Engineer: The target is a bacterial RNA-binding protein: MEHELKILPQYFEEVKNRNKTFELREDHRNYKVGDTLRLLEFDNDQYTGRACNRTILYILKDVEQYGLKKGFVILAMK

The starting nanobody is: QVQLVESGGGLVQAGGSLRLSCAASGSISNFYLMGWYRQAPGKQRELVAAITRLGNTSYADSVKGRFTLSRDNAKNTVYLQMNSLKPEDTAVYYCNVGQDTSYWGQGTQVTVSS

Modelled complex:
């Protein structure tokens, strides 16, 4: 499955340089390991033209006891 | 290797319309964002319209309401319908893709006379 996600420029830079290897998202999309994240840089109500792909490797969820708000997931990606 | 061919430019009177085409060829795996850019003499290149693989679009404020992007997935082609053209729209128009590397074609000239 492919998911198009808008991402702010500051976070896009960290994903592109491989410092940010995760996404924190509210799960409205039923993410699964092996799905593709299409990260589309988006600023000032426009796509900027920059984009990159990542693959979900692991999903951390249902860990409200560690401070992750219910309904949110952390997507580890490469 | 992806090759992009722009076409559809020309000379048009103010208030007129043009339809630009961008045909992509070659390998397009990971291809998911295509955009139209323009560059007038002495100005920086600007992104005027973009369309995602799933068909979502965005437009620069200067063209919103006048330009419309569309995509033909069967032909791997993106179209830019330009209506109500103004002299300020005069530029070389390029299509490009949002990947880690960028390719710029020769572009297609659009000239809008008053």
């Amino acid at each position: 499955m492919e998911h198009e996600l808008k991402i702010l420029p500051q976070y896009f830079e960290e994903v592109k340089n491989r410092n940010k290897t995760f996404e924190l998202r509210e799960d409205h999309r039923n993410y699964k390991v092996g799905d593709t994240l299409r990260l589309l840089e988006f600023d000032n109500d426009q796509y900027t033209g920059r984009a990159c792909n990542r693959t979900i490797l692991y999903i951390l969820k249902d860990v409200e006891q560690y401070g992750l708000k219910k309904g949110f997931v952390i997507l580890a990606m490469k | 290797q992806v090759q992009l061919v722009e076409s559809g430019g020309g000379l048009v009177q103010a208030g007129g319309s043009l339809r630009l085409s961008c045909a992509a060829s070659g390998s397009i795996s990971n291809f998911y964002l295509m955009g139209w850019y323009r560059q007038a003499p002495g100005k920086q290149r600007e992104l005027v319209a973009a369309i995602t693989r799933l068909g979502n679009t965005s437009y620069a404020d200067s063209v919103k309401g006048r330009f419309t992007l569309s995509r033909d997935n069967a032909k791997n082609t993106v179209y830019l319908q330009m209506n109500s053209l103004k002299p300020e729209d005069t530029a070389v128009y390029y299509c490009n893709v949002g990947q880690d590397t960028s390719y710029w074609g020769q572009g297609t000239q659009v000239t809008v006379s008053s």

Analyst: All structures and outcomes here are computed, with effects taken from a prediction model's interface score and none confirmed by experiment.

Engineer: Numbering sequentially along each chain, the first mutant is Tyr59→Val in CDR2. The tyrosine only grazes the target's Gln46. What happens?

Analyst: Predicted affinity is essentially unchanged, so the starting design remains the parent. Val59 makes a backbone hydrogen bond to Gln46, and the ring appears dispensable.

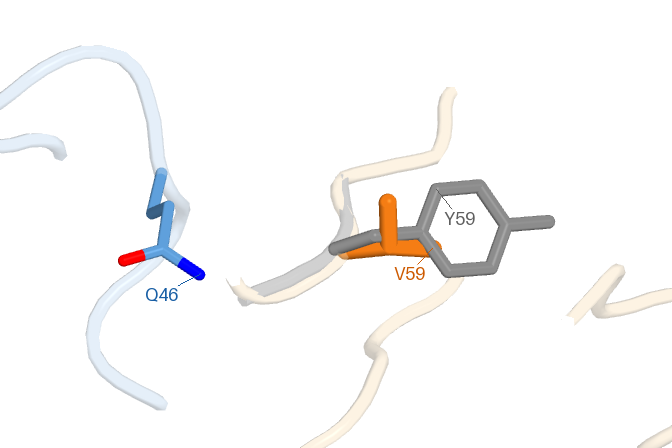
Tyr59→Val beside Gln46, with the old side chain gray, the new one orange and target residues blue. The close-ups each come from a single predicted structure, whose polar contacts are dashed; the discussion ignores those that don't recur across predictions.

Engineer: What about Tyr59→Trp, at the same light contact?

Analyst: It is predicted to weaken binding, and no reliable pose emerges. Since valine is tolerated, the larger ring may be hard to accommodate.

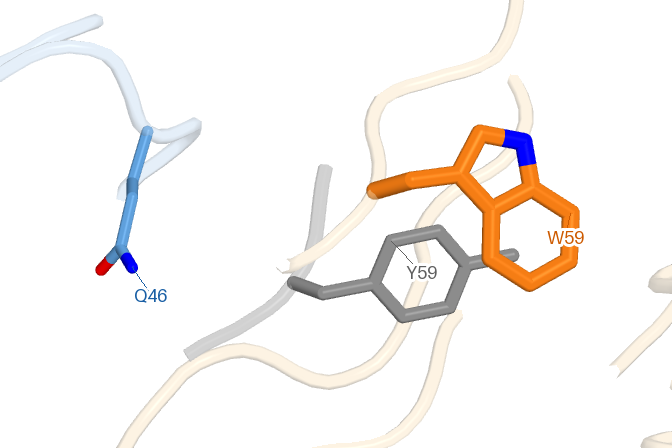
Tyr59→Trp beside the target's Gln46.

Engineer: Next is Leu33→Gly + Asn56→Gly + Tyr59→Arg. Leu33, in CDR1, rests on the target's Tyr47 and Gly49. Asn56, in CDR2, hydrogen-bonds to its Glu4 and touches Tyr47.

Analyst: Predicted affinity is far lower, with no dependable placement. Two glycines probably strip away packing and loosen the loops, though the arginine could share the blame.

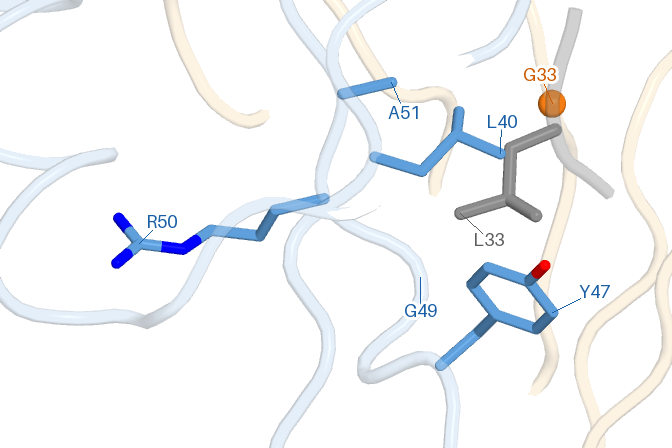
Leu33→Gly near the target's Leu40, Tyr47 and Gly49.

Engineer: And Leu54→Tyr? This CDR2 leucine lies against the target's Glu4 and makes a backbone hydrogen bond to it.

Analyst: The mutant is inferior by the score, and its pose is uncertain. A bulky ring might disturb that backbone pairing.

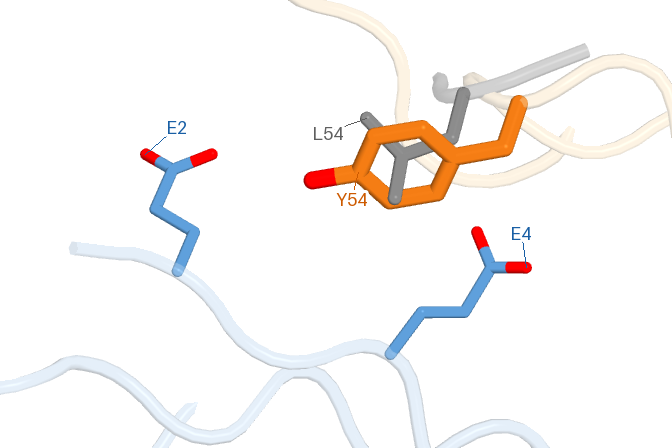
Leu54→Tyr with the target's Glu2 and Glu4.

Engineer: Take Leu33→Ile + Thr52→Asn + Asp100→Glu. Besides Leu33's packing, this involves CDR2's Thr52, which hydrogen-bonds to the target's Glu4 and nestles against Glu4, Leu40 and Tyr47. Asp100, in CDR3, has no steady contact.

Analyst: Together they are predicted to weaken binding greatly, leaving no trustworthy pose. Losing threonine's compact, partly nonpolar shape is a plausible cause, but it isn't isolated here.

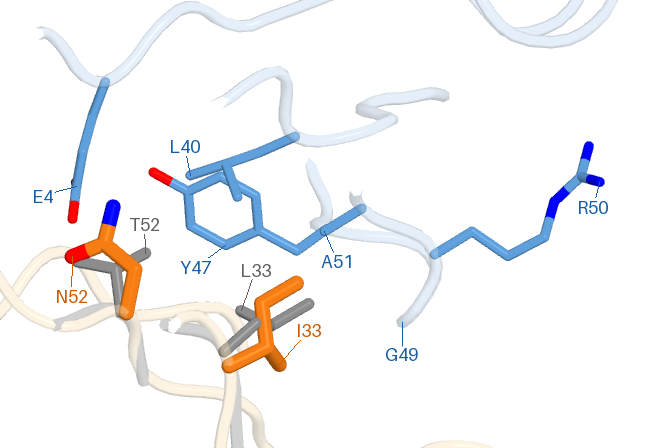
Thr52→Asn and Leu33→Ile near the target's Glu4, Leu40 and Tyr47.

Engineer: How does Gly98→Lys fare? This CDR3 glycine just brushes the target's Gly49 and Ala51.

Analyst: Predicted affinity is higher, and this becomes the parent. Lys98 packs against Gly49, although the binder's Tyr32 loses touch with the target's Cys52 and Asn53. The long side chain probably covers surface that glycine cannot reach.

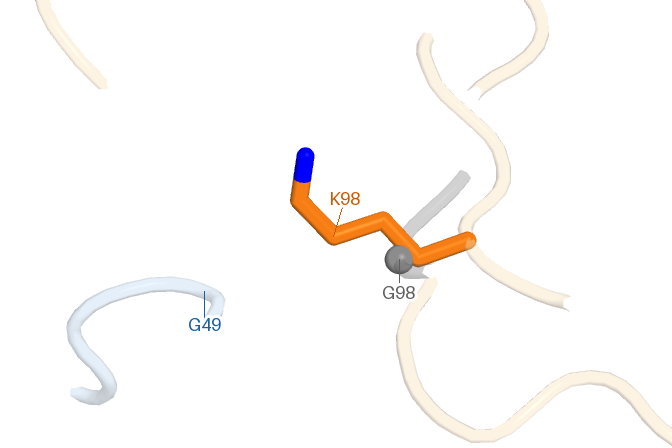
Gly98→Lys beside the target's Gly49.

Engineer: What does Thr52→Ser do to the threonine's contacts with Glu4, Leu40 and Tyr47?

Analyst: It is inferior to the parent by the score. Serine keeps the hydrogen bond and the Tyr47 contact but stops packing on Glu4 and Leu40. The binder's Arg53 and Leu54 lose their backbone bonds to Glu4, while its Tyr32 trades the target's Ala51 for Asn53. Threonine's methyl group seems to help seat the loop.

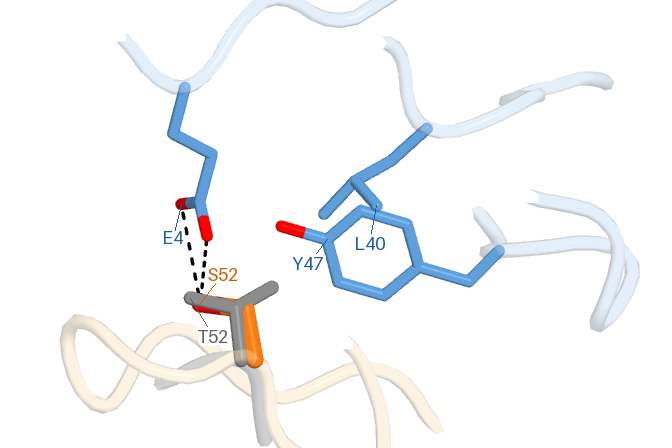
Thr52→Ser with the target's Glu4, Leu40 and Tyr47.

Engineer: Now Tyr32→Trp in CDR1, where the parent's tyrosine lies on the target's Arg38, Leu40 and Ala51.

Analyst: That edit is predicted to strengthen binding and is carried forward. Trp32 gives up Leu40 but spans Arg38, Ala51, Cys52 and Asn53, and the binder's Leu54 now reaches the target's Glu2. The broader ring likely covers these strands better.

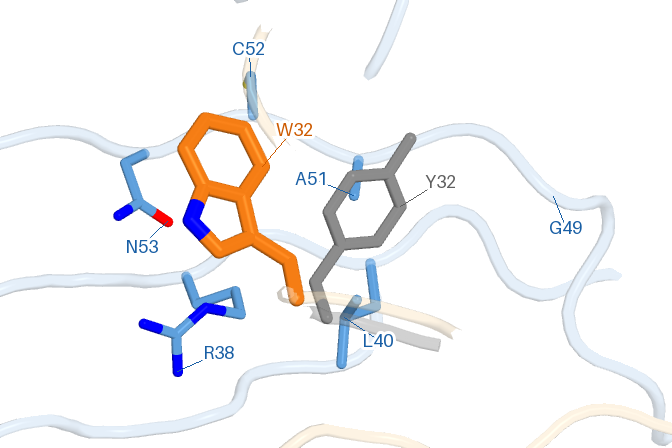
Tyr32→Trp with the target's Arg38, Leu40, Ala51, Cys52 and Asn53.

Engineer: Consider Arg53→Lys + Asn56→Arg + Thr57→Ile, all in CDR2. Arg53 has a salt bridge to the target's Glu2, a backbone bond to Glu4 and contact with the like-charged Arg38. Asn56 meets Glu4 and Tyr47, which Thr57 hardly touches.

Analyst: This mutant is superior by the score and becomes the parent. Lys53 keeps those interactions, and Ile57 remains peripheral. Arg56 stays on Tyr47 but loses the Glu4 hydrogen bond and sits near the target's positive Arg29, while Leu54 leaves Glu2. These contacts don't explain the gain, and no single edit can be credited.

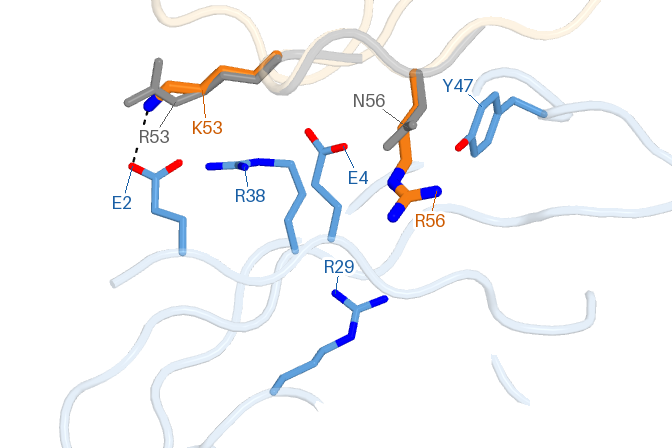
Arg53→Lys and Asn56→Arg with the target's Glu2, Glu4, Arg29, Arg38 and Tyr47.

Engineer: What about Leu33→Thr + Leu54→Thr + Tyr59→Trp? The leucines now touch the target's Gly49 and Glu4 respectively, and Tyr59 skims its Asp45 and Gln46.

Analyst: Predicted affinity is much lower, without a settled pose. Trp59 was unfavorable alone, and shortening both leucines may cost packing too.

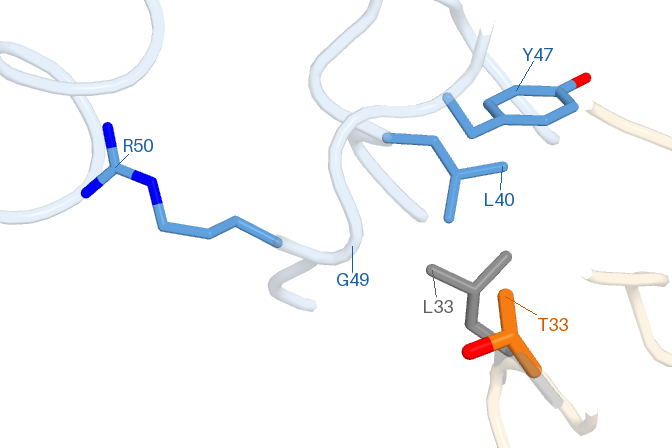
Leu33→Thr near the target's Leu40, Tyr47 and Gly49.

Engineer: And Leu33→Ile by itself, where leucine rests on Gly49?

Analyst: The score is about level, so the parent stays. Ile33 touches both Gly49 and Tyr47, suggesting that either aliphatic shape fits.

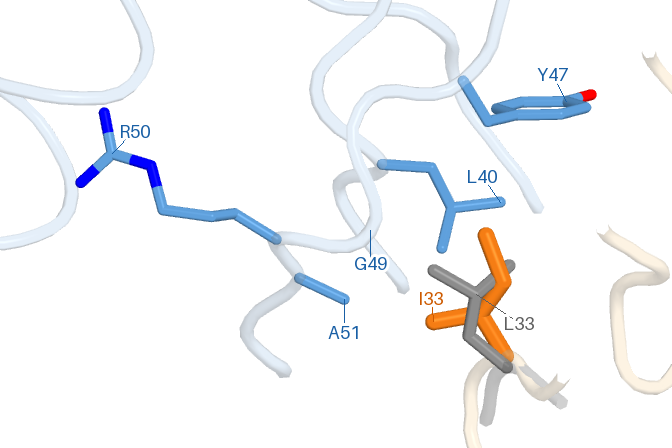
Leu33→Ile with the target's Tyr47 and Gly49.

Engineer: Then Thr52→Ile, at the threonine held among Glu4, Leu40 and Tyr47?

Analyst: It is predicted to weaken binding sharply, and the binder has no clear placement. Isoleucine keeps the branching but is larger and lacks the hydroxyl. Taken with serine, this suggests the site needs both threonine's hydrogen bond and its fit.

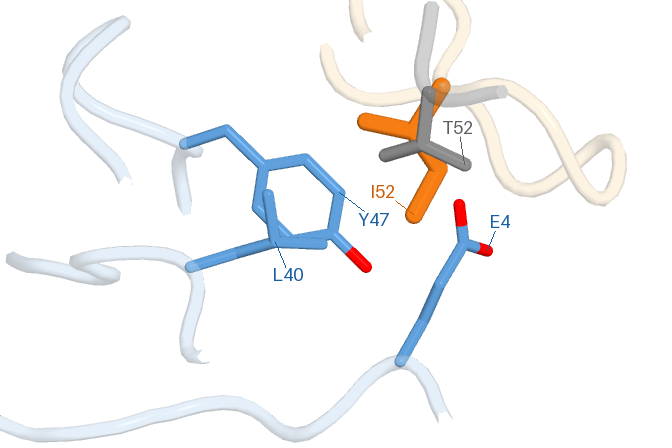
Thr52→Ile with the target's Glu4, Leu40 and Tyr47.

Engineer: How about Lys98→Arg? In this parent, the lysine lies against the target's Arg50 and Ala51.

Analyst: Predicted affinity hardly moves, and lysine is kept. Arg98 instead hydrogen-bonds to the backbone of Gly49, so either long, basic side chain seems to serve.

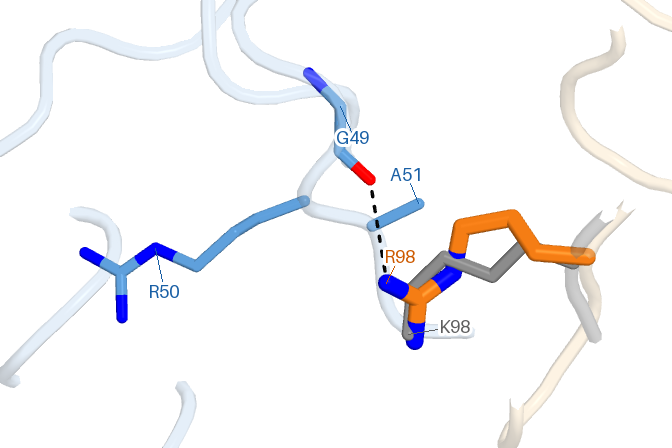
Lys98→Arg with the target's Gly49, Arg50 and Ala51.

Engineer: Next comes Trp32→His + Leu33→Phe + Ala50→Ser. Trp32 covers the target's Arg38 and Ala51 through Asn53, Leu33 meets Gly49, and CDR2's Ala50 grazes Tyr47.

Analyst: By the score, it is inferior. His32 bonds to the Gly49 backbone but keeps only Ala51 of the old patch. Phe33 touches Tyr47, Thr48 and Gly49, and Ser50 remains marginal. Elsewhere, the binder's Asp61 approaches the target's like-charged Asp45, and Thr52 and Lys98 lose some packing. Reduced ring coverage may matter, but the edits can't be separated.

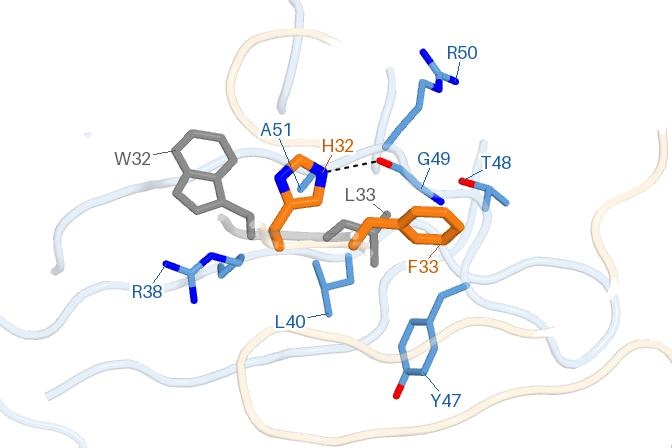
Trp32→His and Leu33→Phe near the target's Arg38, Tyr47, Gly49 and Ala51.

Engineer: What of Thr101→Asn, at a CDR3 position with no lasting target contact?

Analyst: Predicted binding is much the same, and the parent stands. Asn101 makes no steady contact either, which probably explains the indifference.

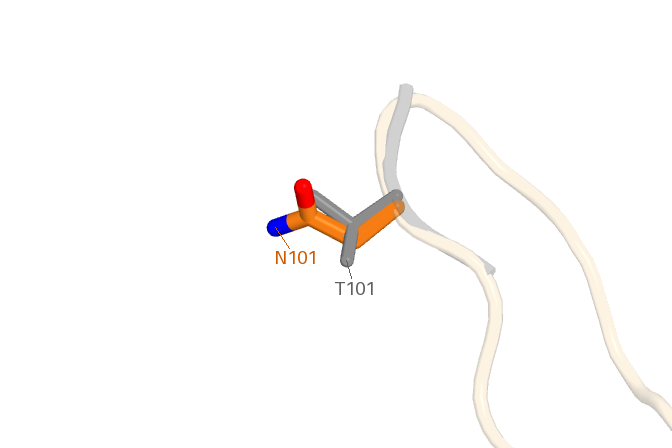
Thr101→Asn, with no target residue close enough to be drawn.

Engineer: Take Leu54→Ser + Ile57→Arg + Ser58→Ala in CDR2. Leu54 pairs with the target's Glu4, and Ile57 skims Tyr47. Ser58 packs against Gln46 and Tyr47 and hydrogen-bonds to the latter's backbone.

Analyst: The mutant is far inferior by the score, with no convincing pose. Removing Ser58's hydroxyl and Leu54's bulk could loosen two anchors at once, though Arg57 may contribute.

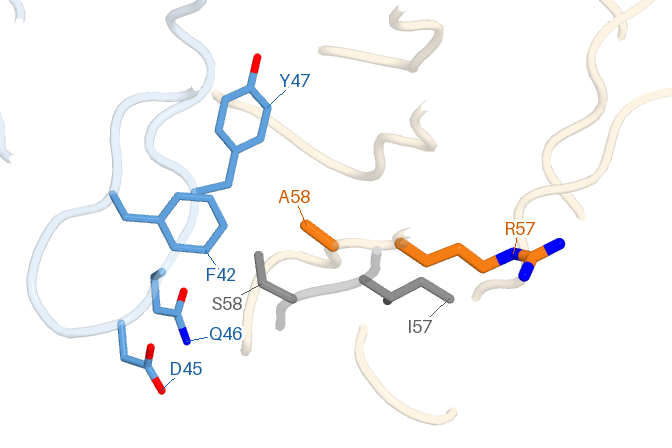
Ser58→Ala and Ile57→Arg near the target's Phe42, Asp45, Gln46 and Tyr47.

Engineer: And Leu33→Ile + Arg56→Asn + Lys98→Leu? Leu33 touches the target's Gly49, Arg56 lies on Tyr47 near Arg29, and Lys98 meets Arg50 and Ala51.

Analyst: Predicted affinity is far lower, and the pose is unresolved. Ile33 alone was neutral, so suspicion falls on Asn56, Leu98 or the combination.

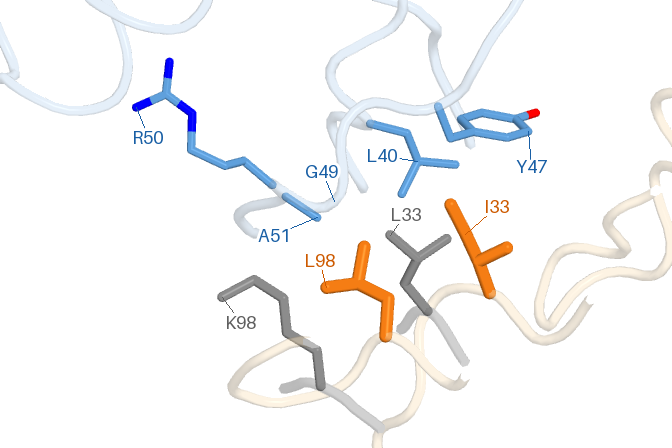
Lys98→Leu and Leu33→Ile near the target's Tyr47, Gly49, Arg50 and Ala51.

Engineer: Which design comes out best overall?

Analyst: The one carrying Tyr32→Trp + Arg53→Lys + Asn56→Arg + Thr57→Ile + Gly98→Lys. Its predicted affinity is far higher than the start's, and its interface is confidently modelled.

Its sequence is: QVQLVESGGGLVQAGGSLRLSCAASGSISNFWLMGWYRQAPGKQRELVAAITKLGRISYADSVKGRFTLSRDNAKNTVYLQMNSLKPEDTAVYYCNVKQDTSYWGQGTQVTVSS

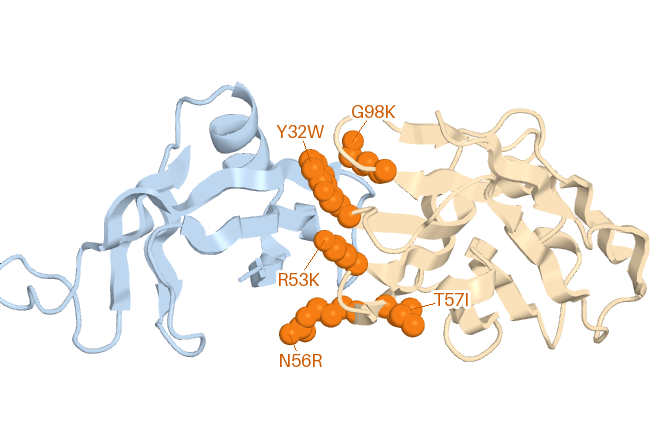
The final complex, with the target pale blue, the binder pale orange and side chains that differ from the start as orange spheres.

Engineer: So what does this target want from a binder?

Analyst: The predictions favor a CDR2 fitted closely to the target's Glu4 and Tyr47. That means threonine at binder position 52 for both hydrogen bonding and packing, a basic residue at 53 facing Glu2, leucine at 54 and serine at 58 against the Tyr47 backbone. Arg56 and Ile57 are supported only together with Lys53.

They also favor a broad aromatic at 32 across the target's Arg38 and Ala51 through Asn53, leucine or isoleucine at 33, and lysine or arginine at 98. In the framework, Leu47 meets the target's Gln46 and Thr48, and Lys64 forms a salt bridge with its Asp45.

They argue against replacing Thr52 with serine or isoleucine, placing tyrosine at 54 or tryptophan at 59, and trimming several contact side chains at once.